# Reshaping a nanobody against a DUF6194 protein

The starting design was a 122-residue nanobody lying with its CDR3 loop and one framework face against the target, a DUF6194 family protein from Actinomycetes. All structures and binding outcomes here were computed, not measured.

Target sequence: MTIVTKNYPGDESSRLERPDMFRVNIPAGKEAFIGWTGHAPGGPAGEDDPSVTDAVIAHPVYGSVGWLAVVNPGKRTGEATRELLRTACQRARARHERRHGA

Starting nanobody: QVQLQESGGGLVQAGGSLRLSCAASGTTVRNNNMGWYRQAPGKEREFVATINIDGTTYYADSVKGRFTISRDNAKNTVYLQMNSLKPEDTAVYYCAVRISYGGGGYAYYLYWGQGTQVTVSS

A model of the two together, with the target as the first chain:
């Protein structure tokens, strides 16, 4: 996972220039992505506002490869964000174990 | 106030079948993306199946071919038909409604039901 506090070229739609803004970016995997967004990675892009806070979104850039994001997690998404981060950690651990434990 | 009430859980032998029901109130299953999730002891809650407003369905790889999500809009109810059950399907199963902000598909959160226990014995 990554946490970003500012816009980057090609990744400005979350409008992180606003005061006290940050986005948590979460590689939680295909099944978590489908569960939250209702479609496979690389599916139809919506025209939703990716700058909305306290909501799980497809990552504005890397949603095509299954990343989720949350701008300023709050009451509605704090627990979901922690669950998604744990899922991402478990997936990373499982990949590591396959490479080093086989 | 959105409320989801799961039922149909129980104890079943491996290879058996169960049908879970999720009665919704305070919202309609016709107009919302609905789903099933499950949580085994000591594990993260995981996606099982979803049925979108347009009727499109998706399944987790571990249940594909064995589980079927469906809905009855007249009864305001979502179902999960579970066939060929395995001990690893043992979990609390939660119905969920997926709420979308912004009129499209990017911003979500889930309301959950209370859950129903499914136990698959070997």
């Amino acid at each position: 996972m990554t946490i970003v506090t500012k816009n980057y070229p090609g990744d400005e739609s979350s409008r992180l220039e606003r005061p006290d803004m940050f986005r948590v970016n979460i590689p939680a995997g295909k099944e978590a992505f489908i569960g939250w967004t209702g479609h496979a990675p690389g599916g139809p892009a919506g025209e939703d506002d990716p700058s909305v806070t306290d909501a799980v979104i497809a990552h504005p850039v890397y949603g095509s490869v299954g990343w989720l994001a949350v701008v300023n997690p709050g009451k509605r998404t704090g627990e979901a964000t922690r669950e998604l981060l744990r899922t991402a950690c478990q997936r990373a651990r499982a990949r590591h174990e396959r490479r080093h434990g086989a | 106030q959105v409320q989801l009430q799961e039922s149909g859980g129980g104890l079943v032998q491996a290879g058996g079948s169960l049908r879970l029901s999720c009665a919704a109130s305070g919202t309609t299953v016709r107009n919302n993306n609905m789903g099933w999730y499950r949580q085994a002891p000591g594990k993260e809650r995981e996606f099982v199946a979803t049925i979108n407003i347009d009727g499109t369905t998706y399944y987790a790889d571990s249940v594909k071919g064995r589980f079927t999500i469906s809905r009855d809009n007249a009864k305001n109810t979502v179902y999960l038909q579970m066939n060929s059950l395995k001990p690893e399907d043992t979990a609390v199963y939660y119905c969920a409604v997926r709420i979308s902000y912004g009129g499209g598909g990017y911003a979500y959160y889930l309301y959950w039901g209370q859950g129903t226990q499914v136990t698959v014995s070997s």

Numbering runs sequentially along each chain, without an antibody scheme. In CDR3, Arg98, Tyr108 and Leu110 gathered around the target's Trp36, while Tyr101 and Tyr109 leaned on its Arg76. The backbones of Tyr106 and Tyr108 hydrogen-bonded to the target's main chain from Val56 to Ala58.

Outside that loop, the binder's Phe47 and Tyr58 covered target Ile34, and its Glu44 and Arg45 formed salt bridges with target Arg86 and Glu83, respectively. Each mutant was built on the best nanobody so far, called the template, so substituted residues always belong to the binder.

## Histidine in place of Arg98

Arg98 rested on the target's Trp36 and hydrogen-bonded to its Gly35 backbone. With histidine there, the mutant was a weaker predicted binder than the template. It had no reliable pose, so lost reach in this setting is only a possible explanation.

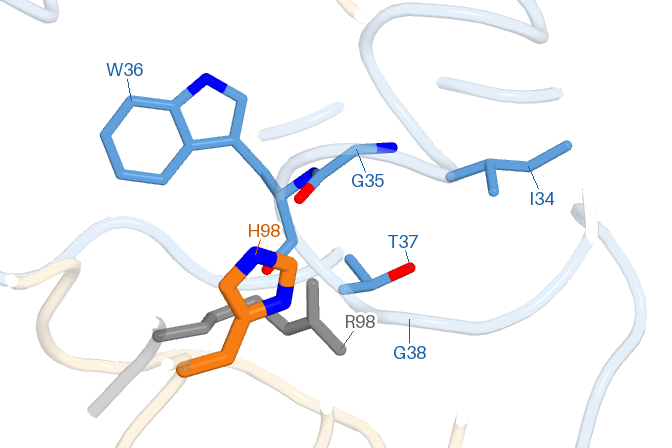
Histidine (orange) in place of Arg98 (gray), with target residues Ile34 to Gly38 in blue. These views use one predicted model apiece and draw its polar contacts as dashes; the discussion ignores those that don't recur across predictions.

## Asparagine in place of Tyr106

Tyr106 lay against the target's Ala45, Gly46, Asp48 and Ala58. With asparagine substituted, binding was expected to stay about level, and the template was kept. Asparagine touched target Asp48 and hydrogen-bonded to the neighboring Asp49 backbone, suggesting that a polar contact could stand in for the ring.

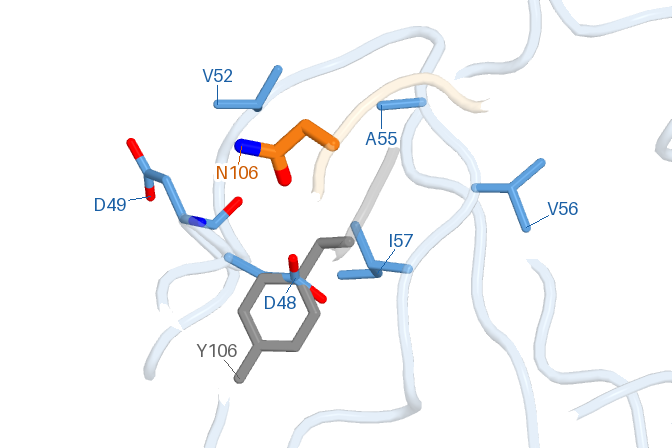
Asparagine in place of Tyr106 near target Asp48 and Asp49, with the old binder laid onto the new pose.

## Glutamate in place of Arg98

This substitution reversed the charge of the residue meeting target Gly35 and Trp36. The glutamate form was predicted to grip less tightly. No dependable pose emerged, but glutamate cannot donate a hydrogen bond to a backbone carbonyl, which may have mattered.

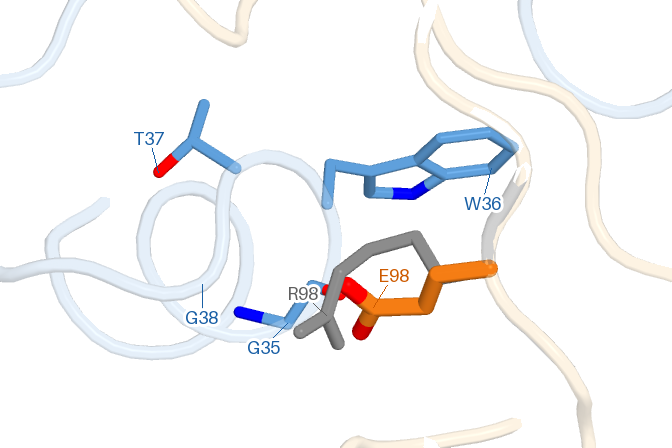
Glutamate in place of Arg98, laid onto the earlier pose beside target Gly35 and Trp36.

## Glutamate in place of Tyr101

Tyr101 leaned on the target's Arg76. The predicted affinity with glutamate trailed the template's. The complex was too uncertain to explain why, though placing an acid near an arginine was evidently not enough.

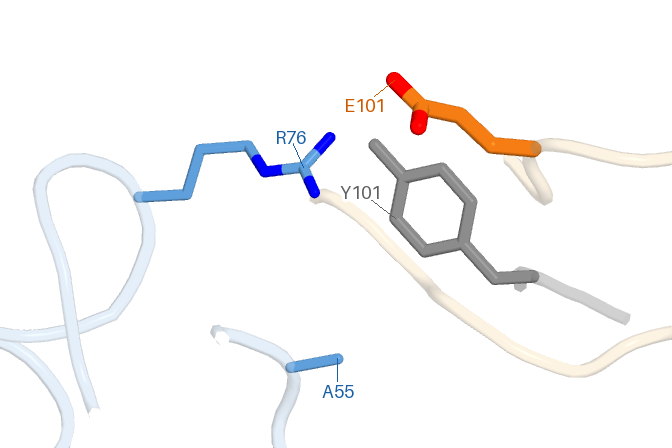
Glutamate in place of Tyr101, laid onto the earlier pose near target Ala55 and Arg76.

## Tyrosine in place of Leu110

Leu110 sat against the target's Trp36. The tyrosine mutant was modelled as a weaker binder. Its placement was unresolved; perhaps a large ring fitted poorly beside the tryptophan.

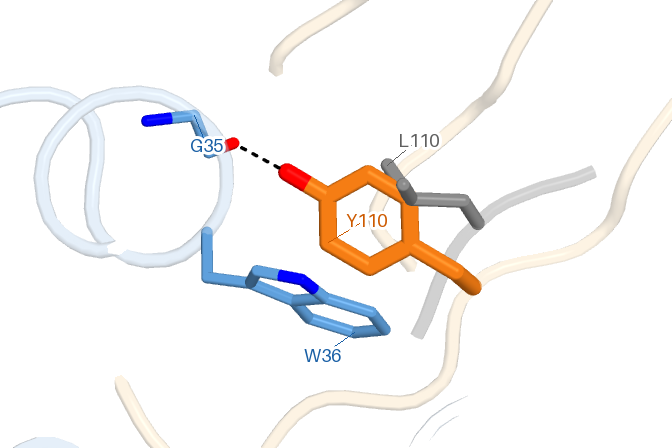
Tyrosine in place of Leu110, beside target Gly35 and Trp36.

## Glutamine in place of Leu110

Here the leucine touching target Trp36 gave way to a polar amide. Binding was expected to increase greatly, and this mutant became the template.

Gln110 kept the tryptophan contact, while the binder's Ala107 gained a backbone hydrogen bond to target Asp48. A slender, flexible glutamine can lie on a ring while offering its tip to water, which may have helped CDR3 settle.

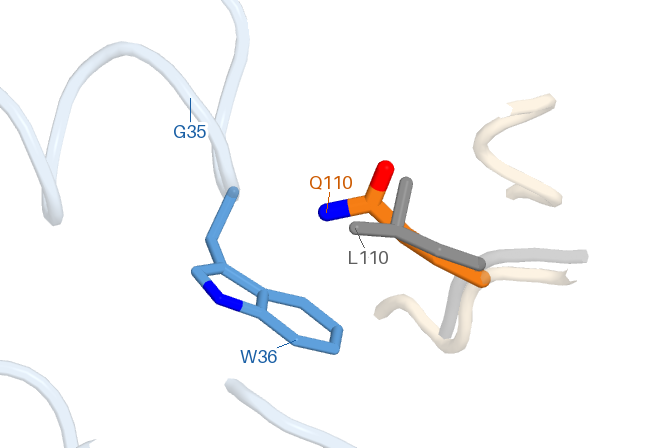
Glutamine in place of Leu110, beside target Gly35 and Trp36.

## Glutamate, leucine and tryptophan in place of Gly104, Tyr106 and Tyr109

In the new template, the backbones of Gly104 and Tyr106 bonded to target Asp48, and Tyr109 met target Arg76. The triple mutant was predicted to grip far less tightly and found no convincing pose. Repulsion between Glu104 and the target's acidic loop is plausible, but no substitution was isolated.

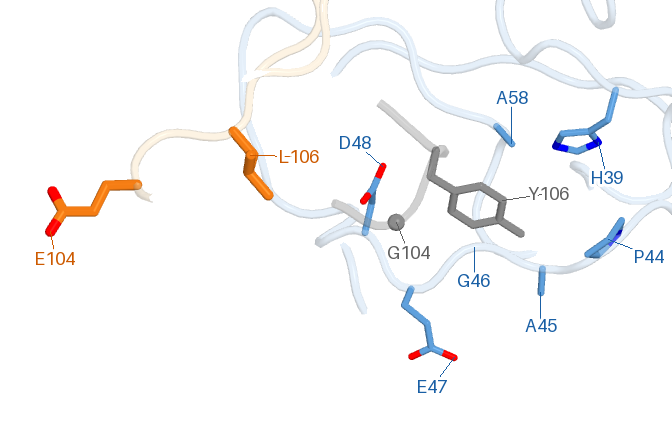
Leucine in place of Tyr106 and glutamate in place of Gly104, laid onto the earlier pose near target Pro44 to Asp48.

## Arginine in place of Ser100

Ser100 had no lasting contact with the target. The computed affinity with arginine fell far below the template's. The mutant could not be placed reliably, and the contacts do not explain the loss.

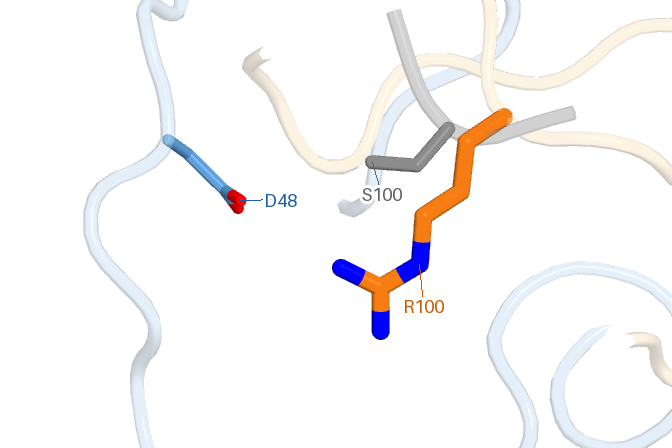
Arginine in place of Ser100, with target Asp48.

## Tryptophan, alanine and tryptophan in place of Tyr106, Tyr108 and Gln110

Tyr106 lay along the target's Asp48 loop, while Tyr108 and Gln110 shared its Trp36. This mutant was a far weaker predicted binder, with no settled pose. Removing a ring at 108 and adding bulk on either side could each have spoiled the fit.

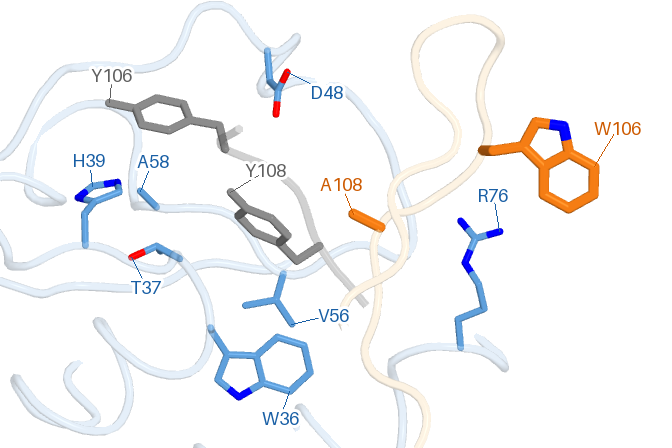
Tryptophan in place of Tyr106 and alanine in place of Tyr108, laid onto the earlier pose near target Trp36, Thr37 and Asp48.

## Lysine in place of Ser100, leucine in place of Tyr109

Ser100 made no persistent contact, whereas Tyr109 rested on target Arg76. With both substitutions, binding was expected to drop sharply. The pose was uncertain, and any cost of losing the ring could not be separated from that of adding lysine.

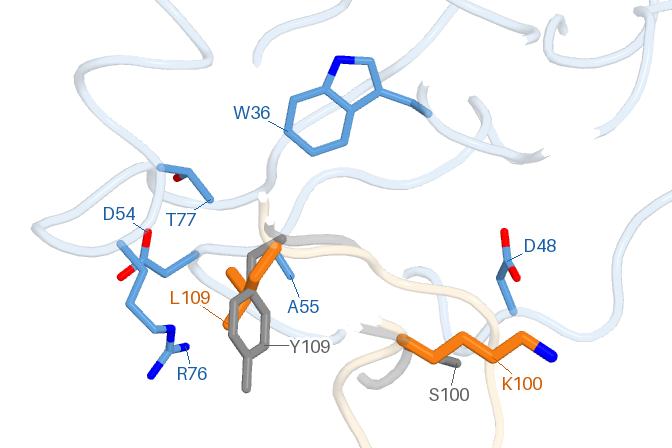
Leucine in place of Tyr109 and lysine in place of Ser100, with target Asp48, Ala55 and Arg76.

## Arginine in place of Tyr58, aspartate in place of Tyr101

Tyr58 in CDR2 covered target Ile34, Gly38 and His39, and Tyr101 now touched target Val52, Ala55 and Arg76. The form carrying both charges was predicted to hold far less tightly. No trustworthy pose remained, perhaps because both partly nonpolar patches lost their cover.

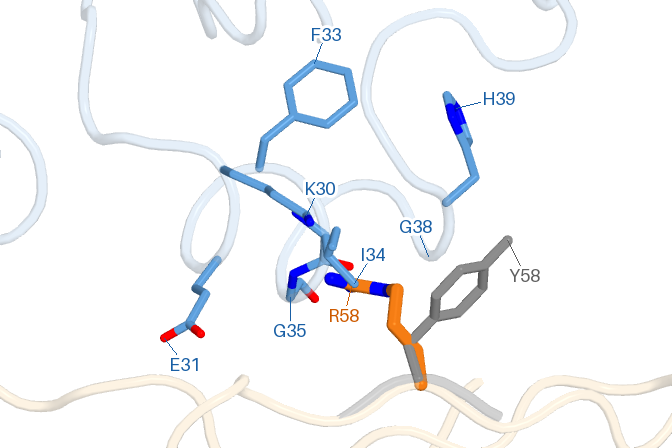
Arginine in place of Tyr58, laid onto the earlier pose near target Ile34, Gly38 and His39.

## Serine in place of Gly102

Gly102 only grazed the target's Asp48. The predicted affinity with serine roughly equalled that of the template, which was retained. Serine made no consistent contact, so it probably had little to add or disturb.

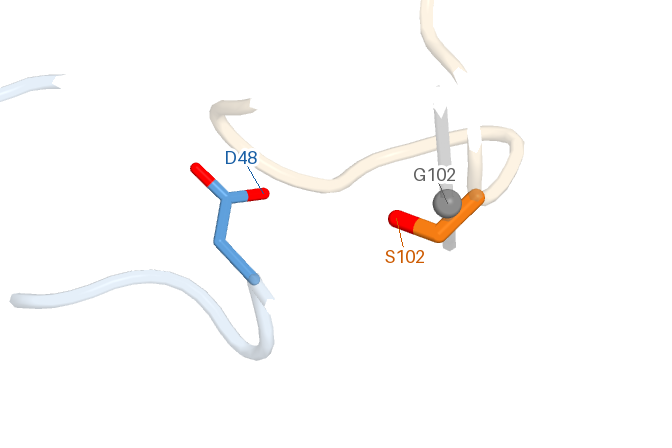
Serine in place of Gly102, with target Asp48.

## Histidine, methionine and phenylalanine in place of Tyr106, Tyr108 and Tyr109

These tyrosines met the target around Asp48, Trp36 and Arg76, respectively. The mutant was modelled as a much weaker binder and lacked a clear pose. Since position 106 had tolerated asparagine, suspicion leans toward the other sites, without proof.

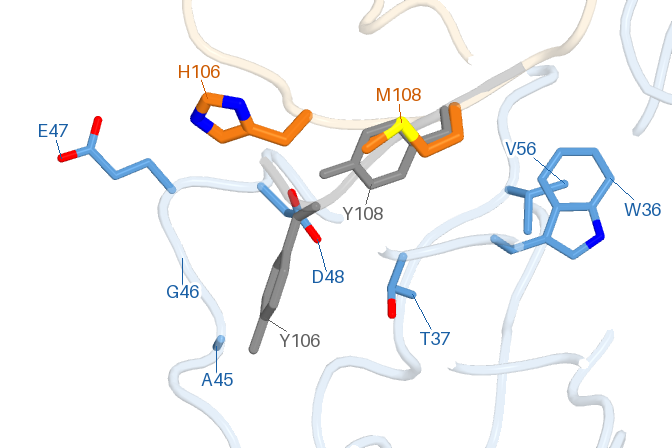
Histidine in place of Tyr106 and methionine in place of Tyr108, near target Trp36, Thr37 and Asp48.

## Histidine in place of Tyr108

Tyr108 nestled against target Trp36 and Thr37, hydrogen-bonded to the latter's backbone, and paired its main chain with target Val56. With histidine, binding was expected to decrease steeply. No reliable contacts could be read, but the smaller, more polar ring probably could not fill tyrosine's place.

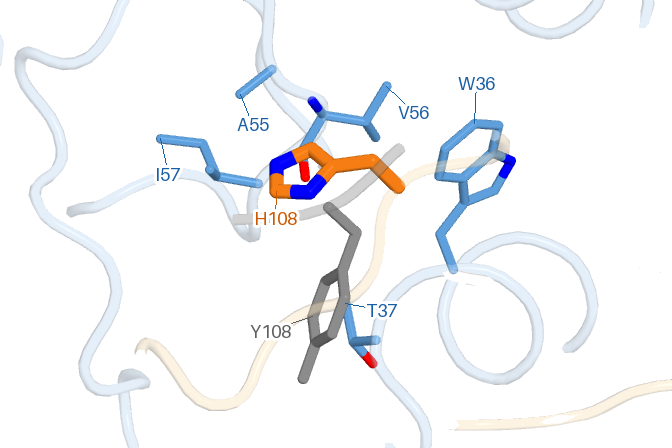
Histidine in place of Tyr108, among target Trp36, Thr37 and Val56.

## Serine in place of Arg30, glycine in place of Ala107

Arg30 in CDR1 had no regular target partner, and Ala107 bonded through its backbone to target Asp48. The double mutant was predicted to grip more tightly and became the template.

Ser30 also stayed free, while Gly107 just brushed target Asp48 and Ala55 to Ile57. Glycine may have eased the loop's fit, but the contacts neither explain the gain nor assign it to one substitution.

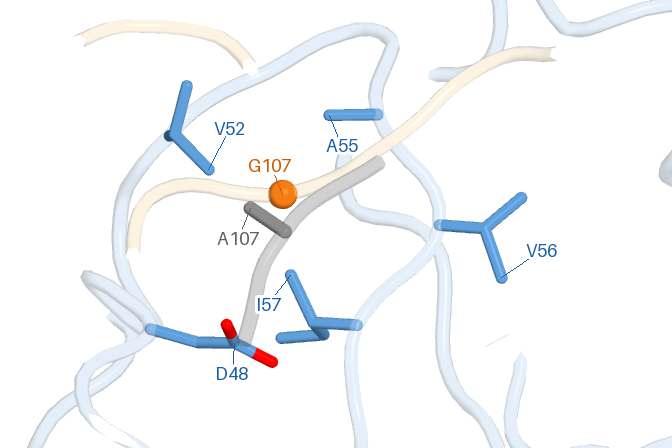
Glycine in place of Ala107, near target Asp48, Val52 and Ala55 to Ile57.

## Serine in place of Asp54, histidine in place of Arg98

The binder's Asp54 made no sustained contact. Arg98 lay on target Trp36 and by now bonded to the backbone there and at Thr37. The predicted affinity of this pair exceeded the template's, and both were carried forward.

His98 pressed against target Gly35 and Trp36, hydrogen-bonding to the glycine's backbone, while Ser54 found no partner. The binder's Asn33 picked up the bonds to target Trp36 and Thr37, and its Asn52 settled on target Gly38, although some framework packing was lost.

Histidine alone had hurt the starting design's prediction. The difference presumably came from the intervening substitutions, or from Ser54 removing a negative charge opposite an acid-rich site.

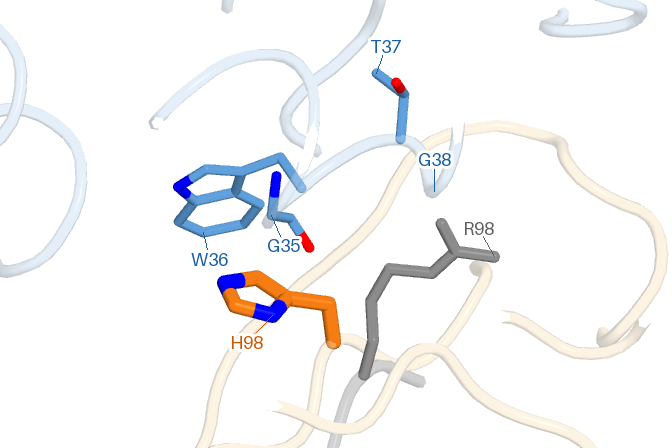
Histidine in place of Arg98, beside target Gly35 to Gly38.

## Glutamate, arginine and valine in place of Ile99, Ser100 and Tyr101

Of these residues, only Tyr101 steadily touched the target, at Val52, Ala55 and Arg76. The mutant was a stronger predicted binder and became the template.

Glu99 had no firm contact, Arg100 skimmed target Glu47, and Val101 lightly met target Ala55. The binder's Tyr109 gained packing against target Ala55 and Thr77, possibly using room vacated by Tyr101. Arg100 alone had fared badly, so its effect seems to depend on its surroundings.

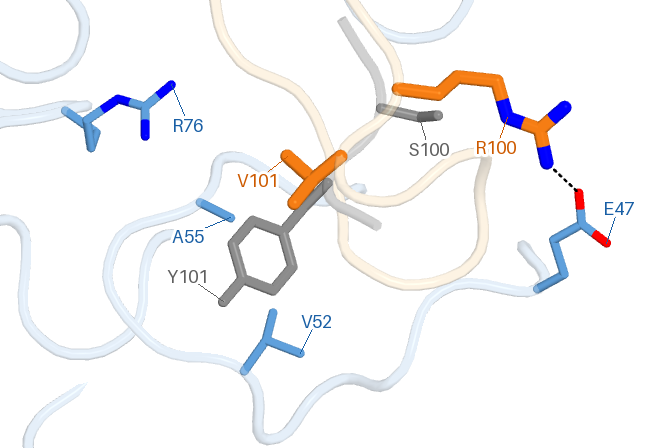
Valine in place of Tyr101 and arginine in place of Ser100, with target Glu47, Ala55 and Arg76.

## Arginine in place of Tyr108, leucine in place of Gln110

Both original residues touched target Trp36, and Tyr108 also linked target Thr37 and Val56. With these substitutions, binding was expected to fall far below the template's.

Leu110 stayed on the tryptophan, but Arg108 bonded to the target backbone at Thr53 and Asp54, close to the target's positive Arg76. The salt bridge from binder Arg45 to target Glu83 also vanished. Lost ring packing and repulsion probably contributed, as may the return to leucine.

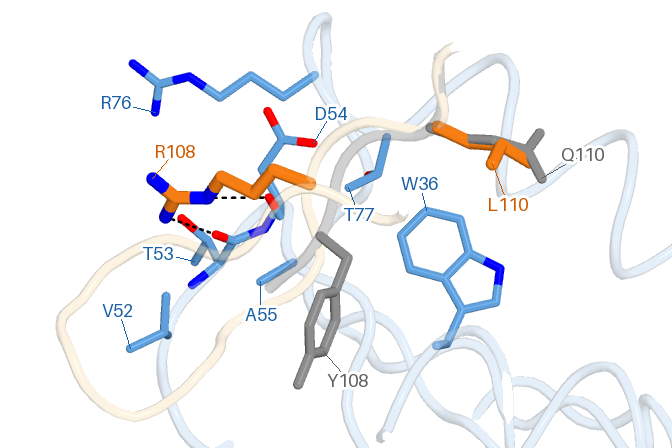
Arginine in place of Tyr108 and leucine in place of Gln110 near target Trp36, Asp54 and Arg76, with the old binder laid onto the new pose.

## Glutamate in place of Gly107, phenylalanine in place of Tyr108

Gly107 now made a backbone hydrogen bond to target Asp48, and Tyr108 still bonded to target Thr37. This form was predicted to grip less tightly, leaving the template unchanged.

Phe108 kept the ring packing and the pairing with target Val56 but, lacking a hydroxyl, lost the Thr37 bond. Glu107 kept its backbone bond while bringing a negative charge beside target Asp48. Either change could account for the decline.

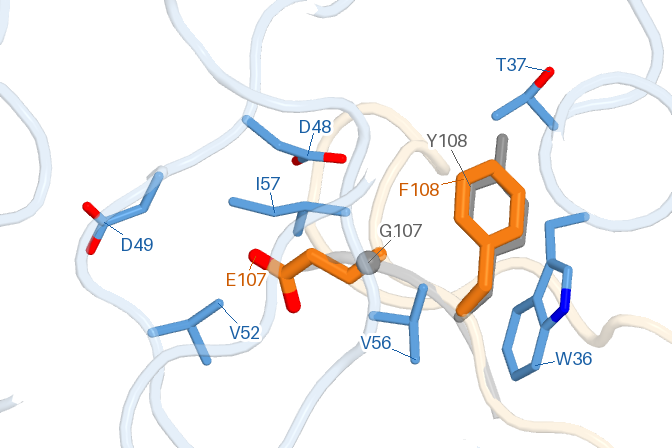
Phenylalanine in place of Tyr108 and glutamate in place of Gly107, near target Trp36, Thr37 and Asp48.

## The resulting nanobody

The best design carried Ser30, Ser54, His98, Glu99, Arg100, Val101, Gly107 and Gln110. It was predicted to bind far better than the start, with a confidently modelled interface.

Final sequence: QVQLQESGGGLVQAGGSLRLSCAASGTTVSNNNMGWYRQAPGKEREFVATINISGTTYYADSVKGRFTISRDNAKNTVYLQMNSLKPEDTAVYYCAVHERVGGGGYGYYQYWGQGTQVTVSS

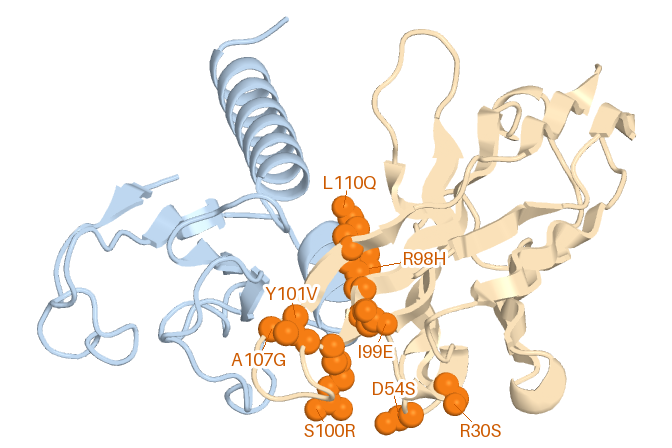
The whole final complex, with the target pale blue, the binder pale orange and side chains that differ from the start as orange spheres.

## What this target wants from a binder

The predictions favor surrounding the target's Trp36 and hydrogen-bonding to the exposed backbone from Gly35 to Gly38. On the binder, that means tyrosine at 108, offering both ring and hydroxyl, and glutamine rather than leucine or an aromatic at 110. Position 98 suits a side chain that can pack and donate a hydrogen bond, arginine or histidine depending on context, supported by Asn33 and Asn52.

Binder positions 105 to 107 hold the target's Asp48 and Asp49 largely through their backbones, with some side-chain freedom at 106 and a small residue at 107. The best model also keeps Tyr109 against target Arg76, Tyr58 against target Ile34, and the framework salt bridges from Glu44 and Arg45, though none of these positions was changed alone.

The predictions discourage replacing Tyr108 or placing acids at 98 and 101, and less certainly at 104 and 107 near target Asp48. They also favor retrying substitutions as the template changes, since His98 and Arg100 each lost alone yet appeared in winning combinations.